Client: One loop leucine of this bacterial FMN-binding protein touches both chains of my antibody Fv. Here is the target: MPRSLLPLLTLLFLSWPTLLPAGGETVYQTPEAFLEQQFPDGVPEPDVVWLRGEVRETVKDILGHRYPSLRIRYWHKDGRSAWILDEIGKDLPITTGILVNAGRIEALRVLIFRESRGWEVRHEFFTDQFDQARLNEGHKLDRHIDNISGATLSVRAVTKLARLALYLDQWIRDDTQD

And the starting design: VH: QVQLVQSGAEVKKPGSSVKVSCKASGGTISKLIISWVRQAPGQGLEWMGWISQKAEETNYAQKFQGRVIITADESSNTAYMELNSLKSEDTAVYYCAKFIDEADLGSYYDSVVPFDIWGQGTMVTVSS VL: DIVLTQTPLSLPVSLGDQASISCRSSQSLVDKYGDTYLHWYLQKPGQSPKLLIYKVSNRFSGVPDRFSGSGSGTDFTLKISRVEAEDLGVYFCSQLDFFTPFTFGAGTKLELK

The two are predicted to dock like this:
Amino acid sequence: MPRSLLPLLTLLFLSWPTLLPAGGETVYQTPEAFLEQQFPDGVPEPDVVWLRGEVRETVKDILGHRYPSLRIRYWHKDGRSAWILDEIGKDLPITTGILVNAGRIEALRVLIFRESRGWEVRHEFFTDQFDQARLNEGHKLDRHIDNISGATLSVRAVTKLARLALYLDQWIRDDTQD
Amino acid sequence: QVQLVQSGAEVKKPGSSVKVSCKASGGTISKLIISWVRQAPGQGLEWMGWISQKAEETNYAQKFQGRVIITADESSNTAYMELNSLKSEDTAVYYCAKFIDEADLGSYYDSVVPFDIWGQGTMVTVSS
Amino acid sequence: DIVLTQTPLSLPVSLGDQASISCRSSQSLVDKYGDTYLHWYLQKPGQSPKLLIYKVSNRFSGVPDRFSGSGSGTDFTLKISRVEAEDLGVYFCSQLDFFTPFTFGAGTKLELK
Repeated sequence: MPRSLLPLLTLLFLSWPTLLPAGGETVYQTPEAFLEQQFPDGVPEPDVVWLRGEVRETVKDILGHRYPSLRIRYWHKDGRSAWILDEIGKDLPITTGILVNAGRIEALRVLIFRESRGWEVRHEFFTDQFDQARLNEGHKLDRHIDNISGATLSVRAVTKLARLALYLDQWIRDDTQD
Repeated sequence: QVQLVQSGAEVKKPGSSVKVSCKASGGTISKLIISWVRQAPGQGLEWMGWISQKAEETNYAQKFQGRVIITADESSNTAYMELNSLKSEDTAVYYCAKFIDEADLGSYYDSVVPFDIWGQGTMVTVSS
Repeated sequence: DIVLTQTPLSLPVSLGDQASISCRSSQSLVDKYGDTYLHWYLQKPGQSPKLLIYKVSNRFSGVPDRFSGSGSGTDFTLKISRVEAEDLGVYFCSQLDFFTPFTFGAGTKLELK
């Protein structure tokens, strides 16, 4: 019987700390773990988008409010970009990790949820709807996203972040090789 | 390491203006978020405003709105604070300071963090 | 504007004493991400302020472990377990958030008896 070698999975069984909820916070995956998952050969050095001019206005149009930072950090390598973004569901931010490749979403993960209701957006039946989504004219998704009864504000928030990540990816590719 | 070096002390008459400079070394001023804080003799610290040249944004404390102009010049790697219509109560030491980079704190959020590097201060004396 | 009230305004000590400085905020300093934007600075005579503690309890690089910060919501404390001569000066609490006006406490002068 040939015993095949175990796959070369990283053997660090990091018990990611399940952060103790601070006012109801649940960490499903840390931003560091999300980035390591998307960039298994090494997370690249981060870059930033400064939220000014056209970018600031378009981000405000997508979100319906100003993003609460002067800049957004991202990681990019080989035509792929990763984003760790926040949007308020009902009262508190939902932190979502999004990977974009060639203008399409390859991964969308709810990382940190801070409210007692609307956590259903974390599940694959919802997040799978974003697989291969792209932005059309008017900065809307190329598809309908089905709502979740009792989680409407959280669905809206994650959908806005999907649009935002796709827009920012388009922006960094268009603001290119100057 | 970033360093902030300010212009020298100034003596001014009421009604005039002062422009204090803050030159960066070991970093690029346009990538920094520079704040101005003053301290009257024997008094506490008072925030005046901040600038981010990269974000194309300036924010002023309400008390100074209309009298203060904060700018930055990338070619000289220098930030400036100009205070107009000087009064004797504007006599103070004026500091520039930069926000710490959140990446150095291990955070993925770009929230407000404290000032880690301060200029040496510029004494401005307003006397009639 | 958020008002930060420090007590005491003057704190006479002997070297080796434990010292405790209070900062009370007029409103909660917890932001919508759960971060608390309360910081502590030390200003020695003739010097610029220097960062000691950020976000309530995190010691800045190079700050000795005899300094500790604690608190939540509106009530915060800076403690020095054994005061040394280099610790003398004026301590300020501050609240810094991009989207609110920055404010500082009036200061607490730590001085020898």

Consultant: That is target Leu70, numbering each chain sequentially. Heavy-chain Ile33, Trp50 and Ala55 and light-chain Phe98 gather around it, with several target arginines nearby. Nothing here is measured: every structure and every change in binding is a model's prediction.

Client: What about heavy-chain A55W and A103Y with light-chain F99E?

Consultant: That variant is predicted to bind far more weakly, with no reliable pose. Ala55 originally nestles against target Trp50 and Leu70, Ala103 grazes target Arg73, and Phe99 rests on target Pro68. Added bulk or lost hydrophobic contact could be responsible.

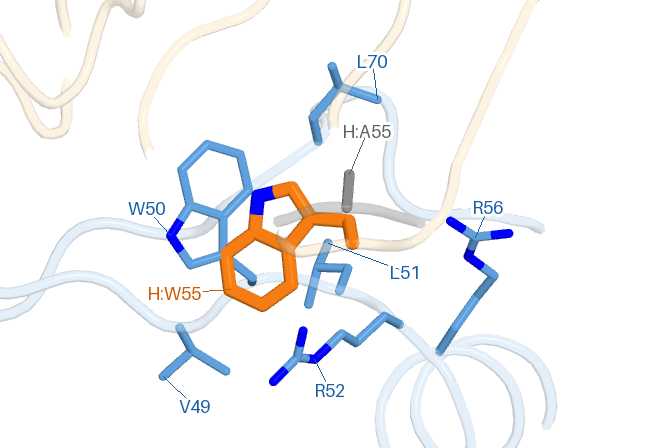
Heavy-chain A55W is overlaid on the earlier pose near target Trp50, Arg56 and Leu70, with the old side chain gray, the new orange and target residues blue. Each close-up shows one of several predicted models, with close polar atoms joined by dashes; the description keeps to bonds found in a majority of the models.

Client: And heavy-chain S107G with Y108E?

Consultant: Predicted binding is again much weaker, and the placement uncertain. Ser107 only brushes target Arg73, but Tyr108 covers target Pro31, Glu32, Leu35 and Trp75. Glutamate probably suits that largely hydrophobic patch poorly, though glycine may also loosen the loop.

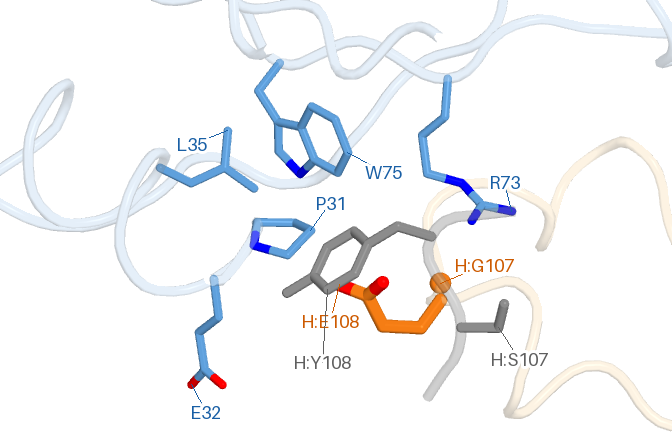
Heavy-chain S107G and Y108E are overlaid on the earlier pose near target Pro31, Leu35, Arg73 and Trp75.

Client: How does heavy-chain S107F fare with light-chain K32H?

Consultant: It is expected to bind far more weakly, with no dependable pose. Phenylalanine may crowd the space beside target Arg73, or histidine may lose the contact Lys32 makes with target Ile88.

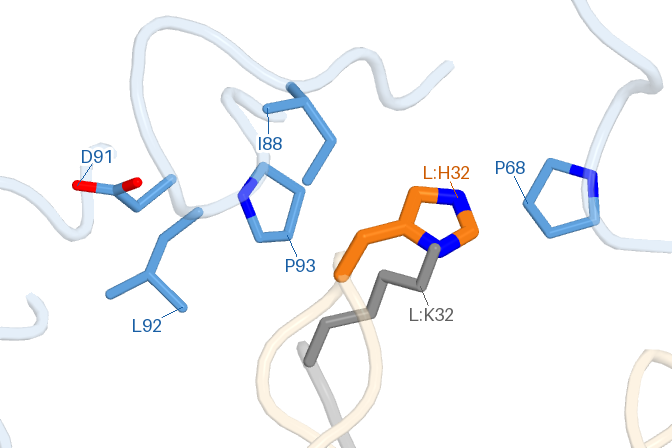
Light-chain K32H appears with target Ile88, Asp91 and Pro93.

Client: Suppose we make heavy-chain Y108H and Y109F?

Consultant: The model predicts much weaker binding and cannot settle on a complex. Histidine offers the Trp75 patch a smaller, more polar ring. Phenylalanine lacks the hydroxyl of Tyr109, which lies against target Asp86 and Thr95 and hydrogen-bonds to Thr95 and Arg114. Either change could matter.

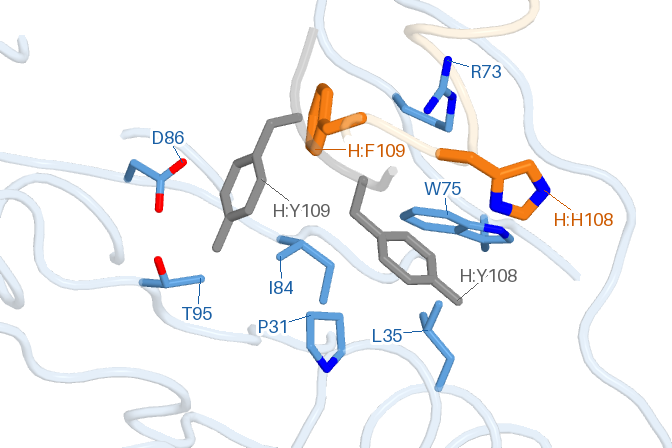
Heavy-chain Y108H and Y109F are overlaid on the earlier pose near target Trp75, Asp86 and Thr95.

Client: What does light-chain Y33D do alone?

Consultant: It is predicted to bind far more weakly, without a credible pose. Tyr33 spans target Pro68, Asp86 and Pro93. Aspartate presumably forfeits the ring's packing on the prolines while bringing negative charge toward Asp86.

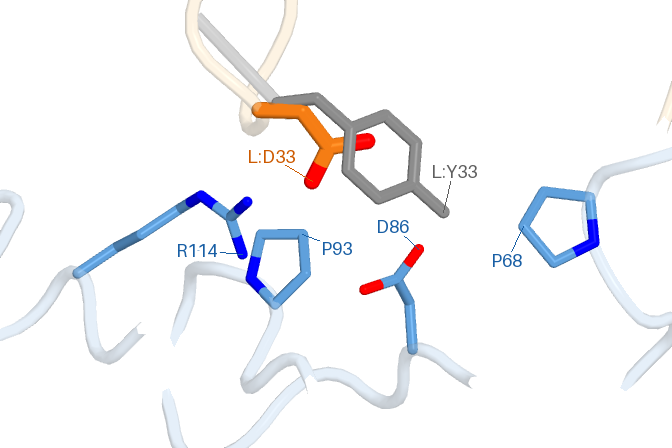
Light-chain Y33D is overlaid on the earlier pose near target Pro68, Asp86 and Pro93.

Client: And heavy-chain A55E with light-chain F99D?

Consultant: Predicted binding is about unchanged, but the pose differs. Glu55 lies against target Arg52, giving up alanine's packing and its backbone hydrogen bond to target Arg56. Asp99 meets target Ser69 instead of Pro68. The starting design remains the incumbent.

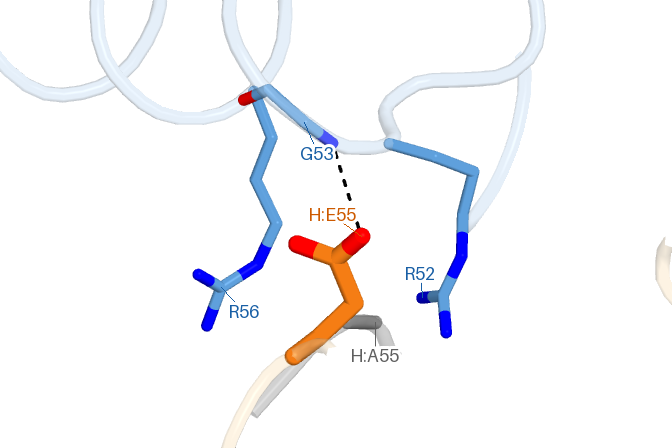
Heavy-chain A55E appears near target Arg52 and Arg56, with the old binder overlaid on the new pose.

Client: What about light-chain Y33E with F99M?

Consultant: Much weaker binding is predicted, with no trustworthy pose. Both rings that rest on target Pro68 are gone. This fits the aspartate result at position 33, although methionine may contribute.

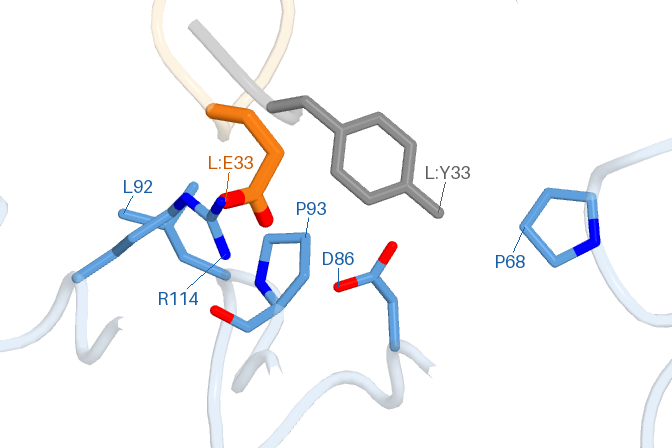
Light-chain Y33E is overlaid on the earlier pose near target Pro68, Asp86 and Pro93.

Client: Heavy-chain A103D on its own?

Consultant: It is modelled as binding far more weakly, and its position is unresolved. Ala103 makes only glancing contact with target Arg73, which an acid might seem to suit, so the contacts do not explain this.

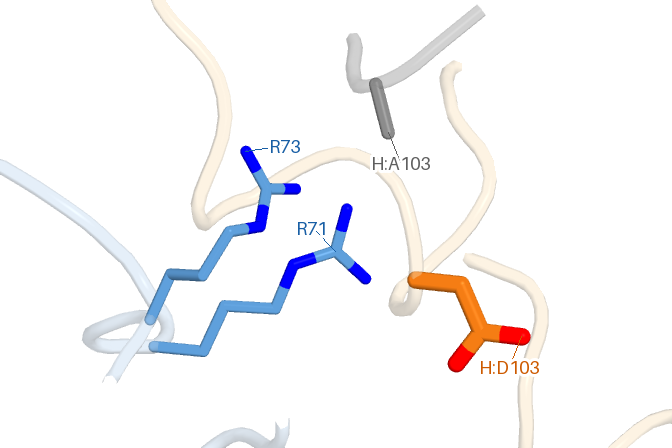
Heavy-chain A103D is overlaid on the earlier pose near target Arg71 and Arg73.

Client: And heavy-chain A55L alone?

Consultant: Predicted binding becomes much weaker, with no convincing pose. The space against target Trp50 and Leu70 seems too tight for more than alanine. That would fit the tryptophan variant, and glutamate appearing only in a different pose.

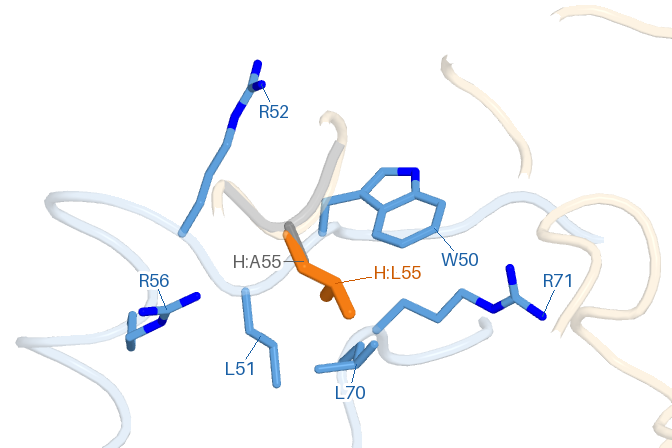
Heavy-chain A55L is overlaid on the earlier pose near target Trp50, Arg56 and Leu70.

Client: How about heavy-chain A55D and Y109F with light-chain Y33H?

Consultant: Together they are predicted to bind far more weakly, again without a reliable complex. Ala55's snug fit, Tyr109's hydroxyl and Tyr33's broad ring all go at once, so none can be singled out.

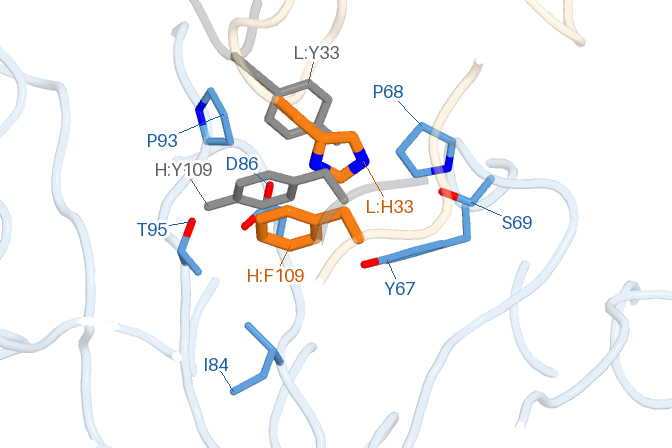
Light-chain Y33H and heavy-chain Y109F appear with target Pro68, Asp86, Pro93 and Thr95.

Client: What does heavy-chain K31D do?

Consultant: This variant is predicted to bind more tightly and becomes the incumbent. Lysine and aspartate alike only skim target Trp50 and Arg71, so the gain may be longer-range charge matching with an arginine-rich surface. Elsewhere, light-chain Phe99 picks up target Leu70, while heavy-chain Tyr108 loses target Leu35.

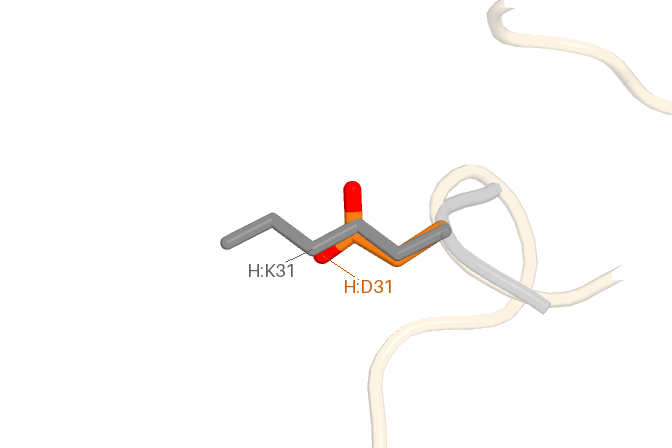
Heavy-chain K31D is shown, with no target residue close enough to draw.

Client: And adding heavy-chain Y109I and S111R?

Consultant: Tighter binding is predicted, and both mutations carry forward. Ile109 packs against target Ile84, whereas the tyrosine lay on Asp86. Ser111 hardly reached target Pro68, but Arg111 forms a salt bridge with Asp86. Hydrophobic and charge pairing plausibly both help, though neither is isolated. Heavy-chain Asp110 gains a salt bridge to target Arg73 and Tyr108 regains Leu35, while light-chain Phe99 leaves target Ser69 and Leu70.

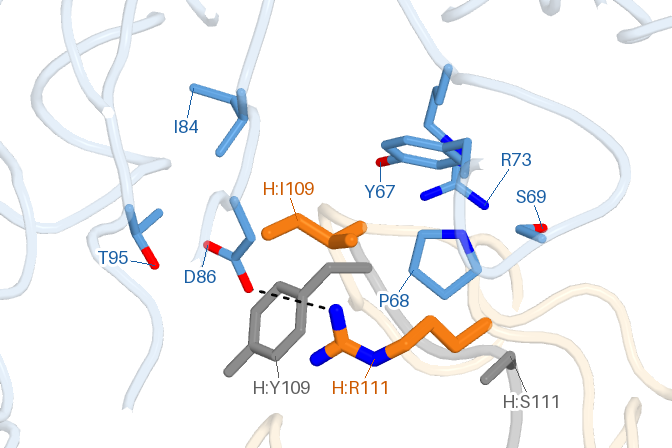
Heavy-chain Y109I and S111R appear with target Pro68, Ile84 and Asp86.

Client: What about heavy-chain P114A with light-chain L96Q and F98Y?

Consultant: The trio is expected to bind more tightly, making a new incumbent. Tyr98 keeps phenylalanine's contact with target Leu70 and adds Ser69. The other two positions have no lasting target contact before or after, but might reshape their loops, so credit stays unassigned. Heavy-chain Arg111 now touches target Pro68, and light-chain Phe99 returns to Leu70.

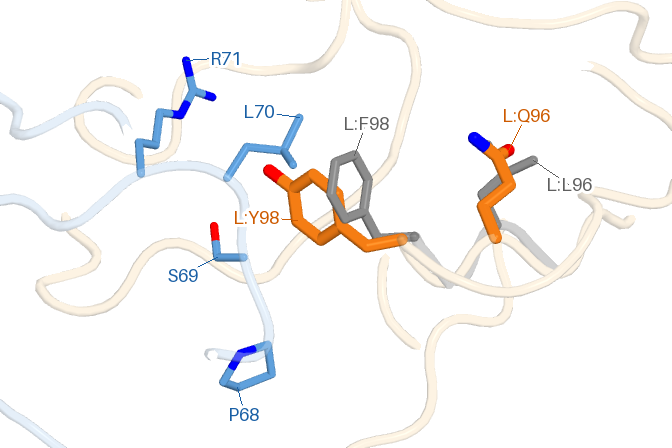
Light-chain F98Y and L96Q appear with target Pro68, Ser69 and Leu70.

Client: And heavy-chain Y108R?

Consultant: It is predicted to bind more weakly, so the incumbent stays. Tyr108 covers target Pro31, Glu32, Leu35, Trp75 and Ile84; arginine abandons them and lies near target Arg114, where repulsion is likely. Salt bridges from heavy-chain Asp101 to target Arg73 and from Asp110 to Arg71 disappear, as does Ile109's contact with Asp86.

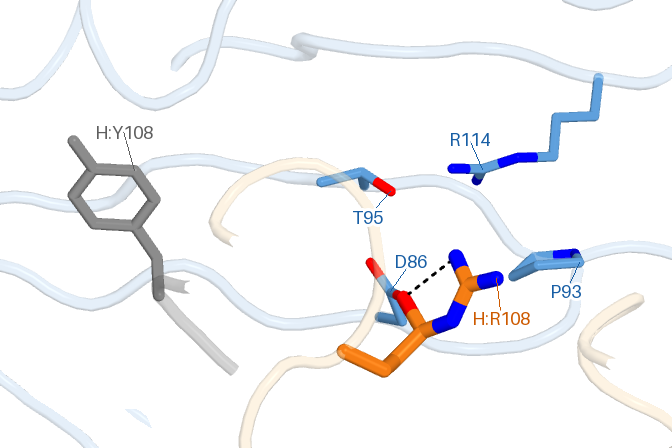
Heavy-chain Y108R appears near target Asp86 and Arg114, with the old binder overlaid on the new pose.

Client: Which design comes out best?

Consultant: The one carrying heavy-chain K31D, Y109I, S111R and P114A with light-chain L96Q and F98Y. It is predicted to bind far more tightly than the start, with a confidently modelled interface: VH: QVQLVQSGAEVKKPGSSVKVSCKASGGTISDLIISWVRQAPGQGLEWMGWISQKAEETNYAQKFQGRVIITADESSNTAYMELNSLKSEDTAVYYCAKFIDEADLGSYIDRVVAFDIWGQGTMVTVSS VL: DIVLTQTPLSLPVSLGDQASISCRSSQSLVDKYGDTYLHWYLQKPGQSPKLLIYKVSNRFSGVPDRFSGSGSGTDFTLKISRVEAEDLGVYFCSQQDYFTPFTFGAGTKLELK

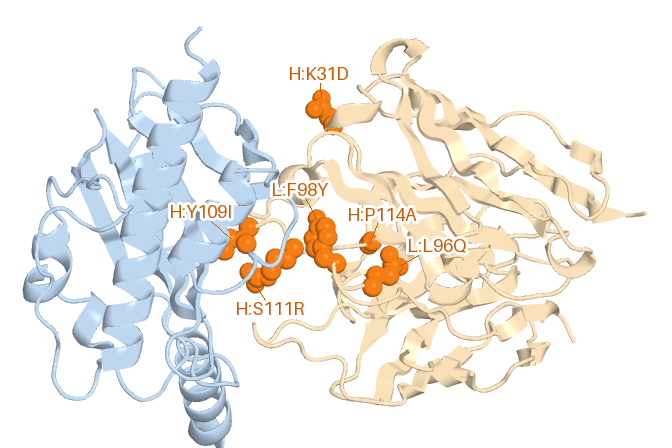
The final complex shows the target in pale blue, the binder in pale orange and side chains changed from the start as orange spheres.

Client: So what does this target want?

Consultant: The predictions favor tyrosine at heavy-chain 108 over the Trp75 patch and at light-chain 33 across Pro68 and Pro93. Target Leu70 takes a ring of hydrophobic and aromatic side chains, including a small alanine at heavy-chain 55.

Charges are best matched: heavy-chain Glu56, Glu57, Asp101 and Asp110 meet target Arg52, Arg56, Arg66, Arg71 and Arg73, and Asp31 is preferred to lysine. Heavy-chain Ile109 and Arg111, favored as a pair, serve target Ile84 and Asp86.

The predictions argue against bulk at heavy-chain 55, charge at heavy-chain 108, and acids at light-chain 33 or heavy-chain 103, despite the latter's neighboring arginine.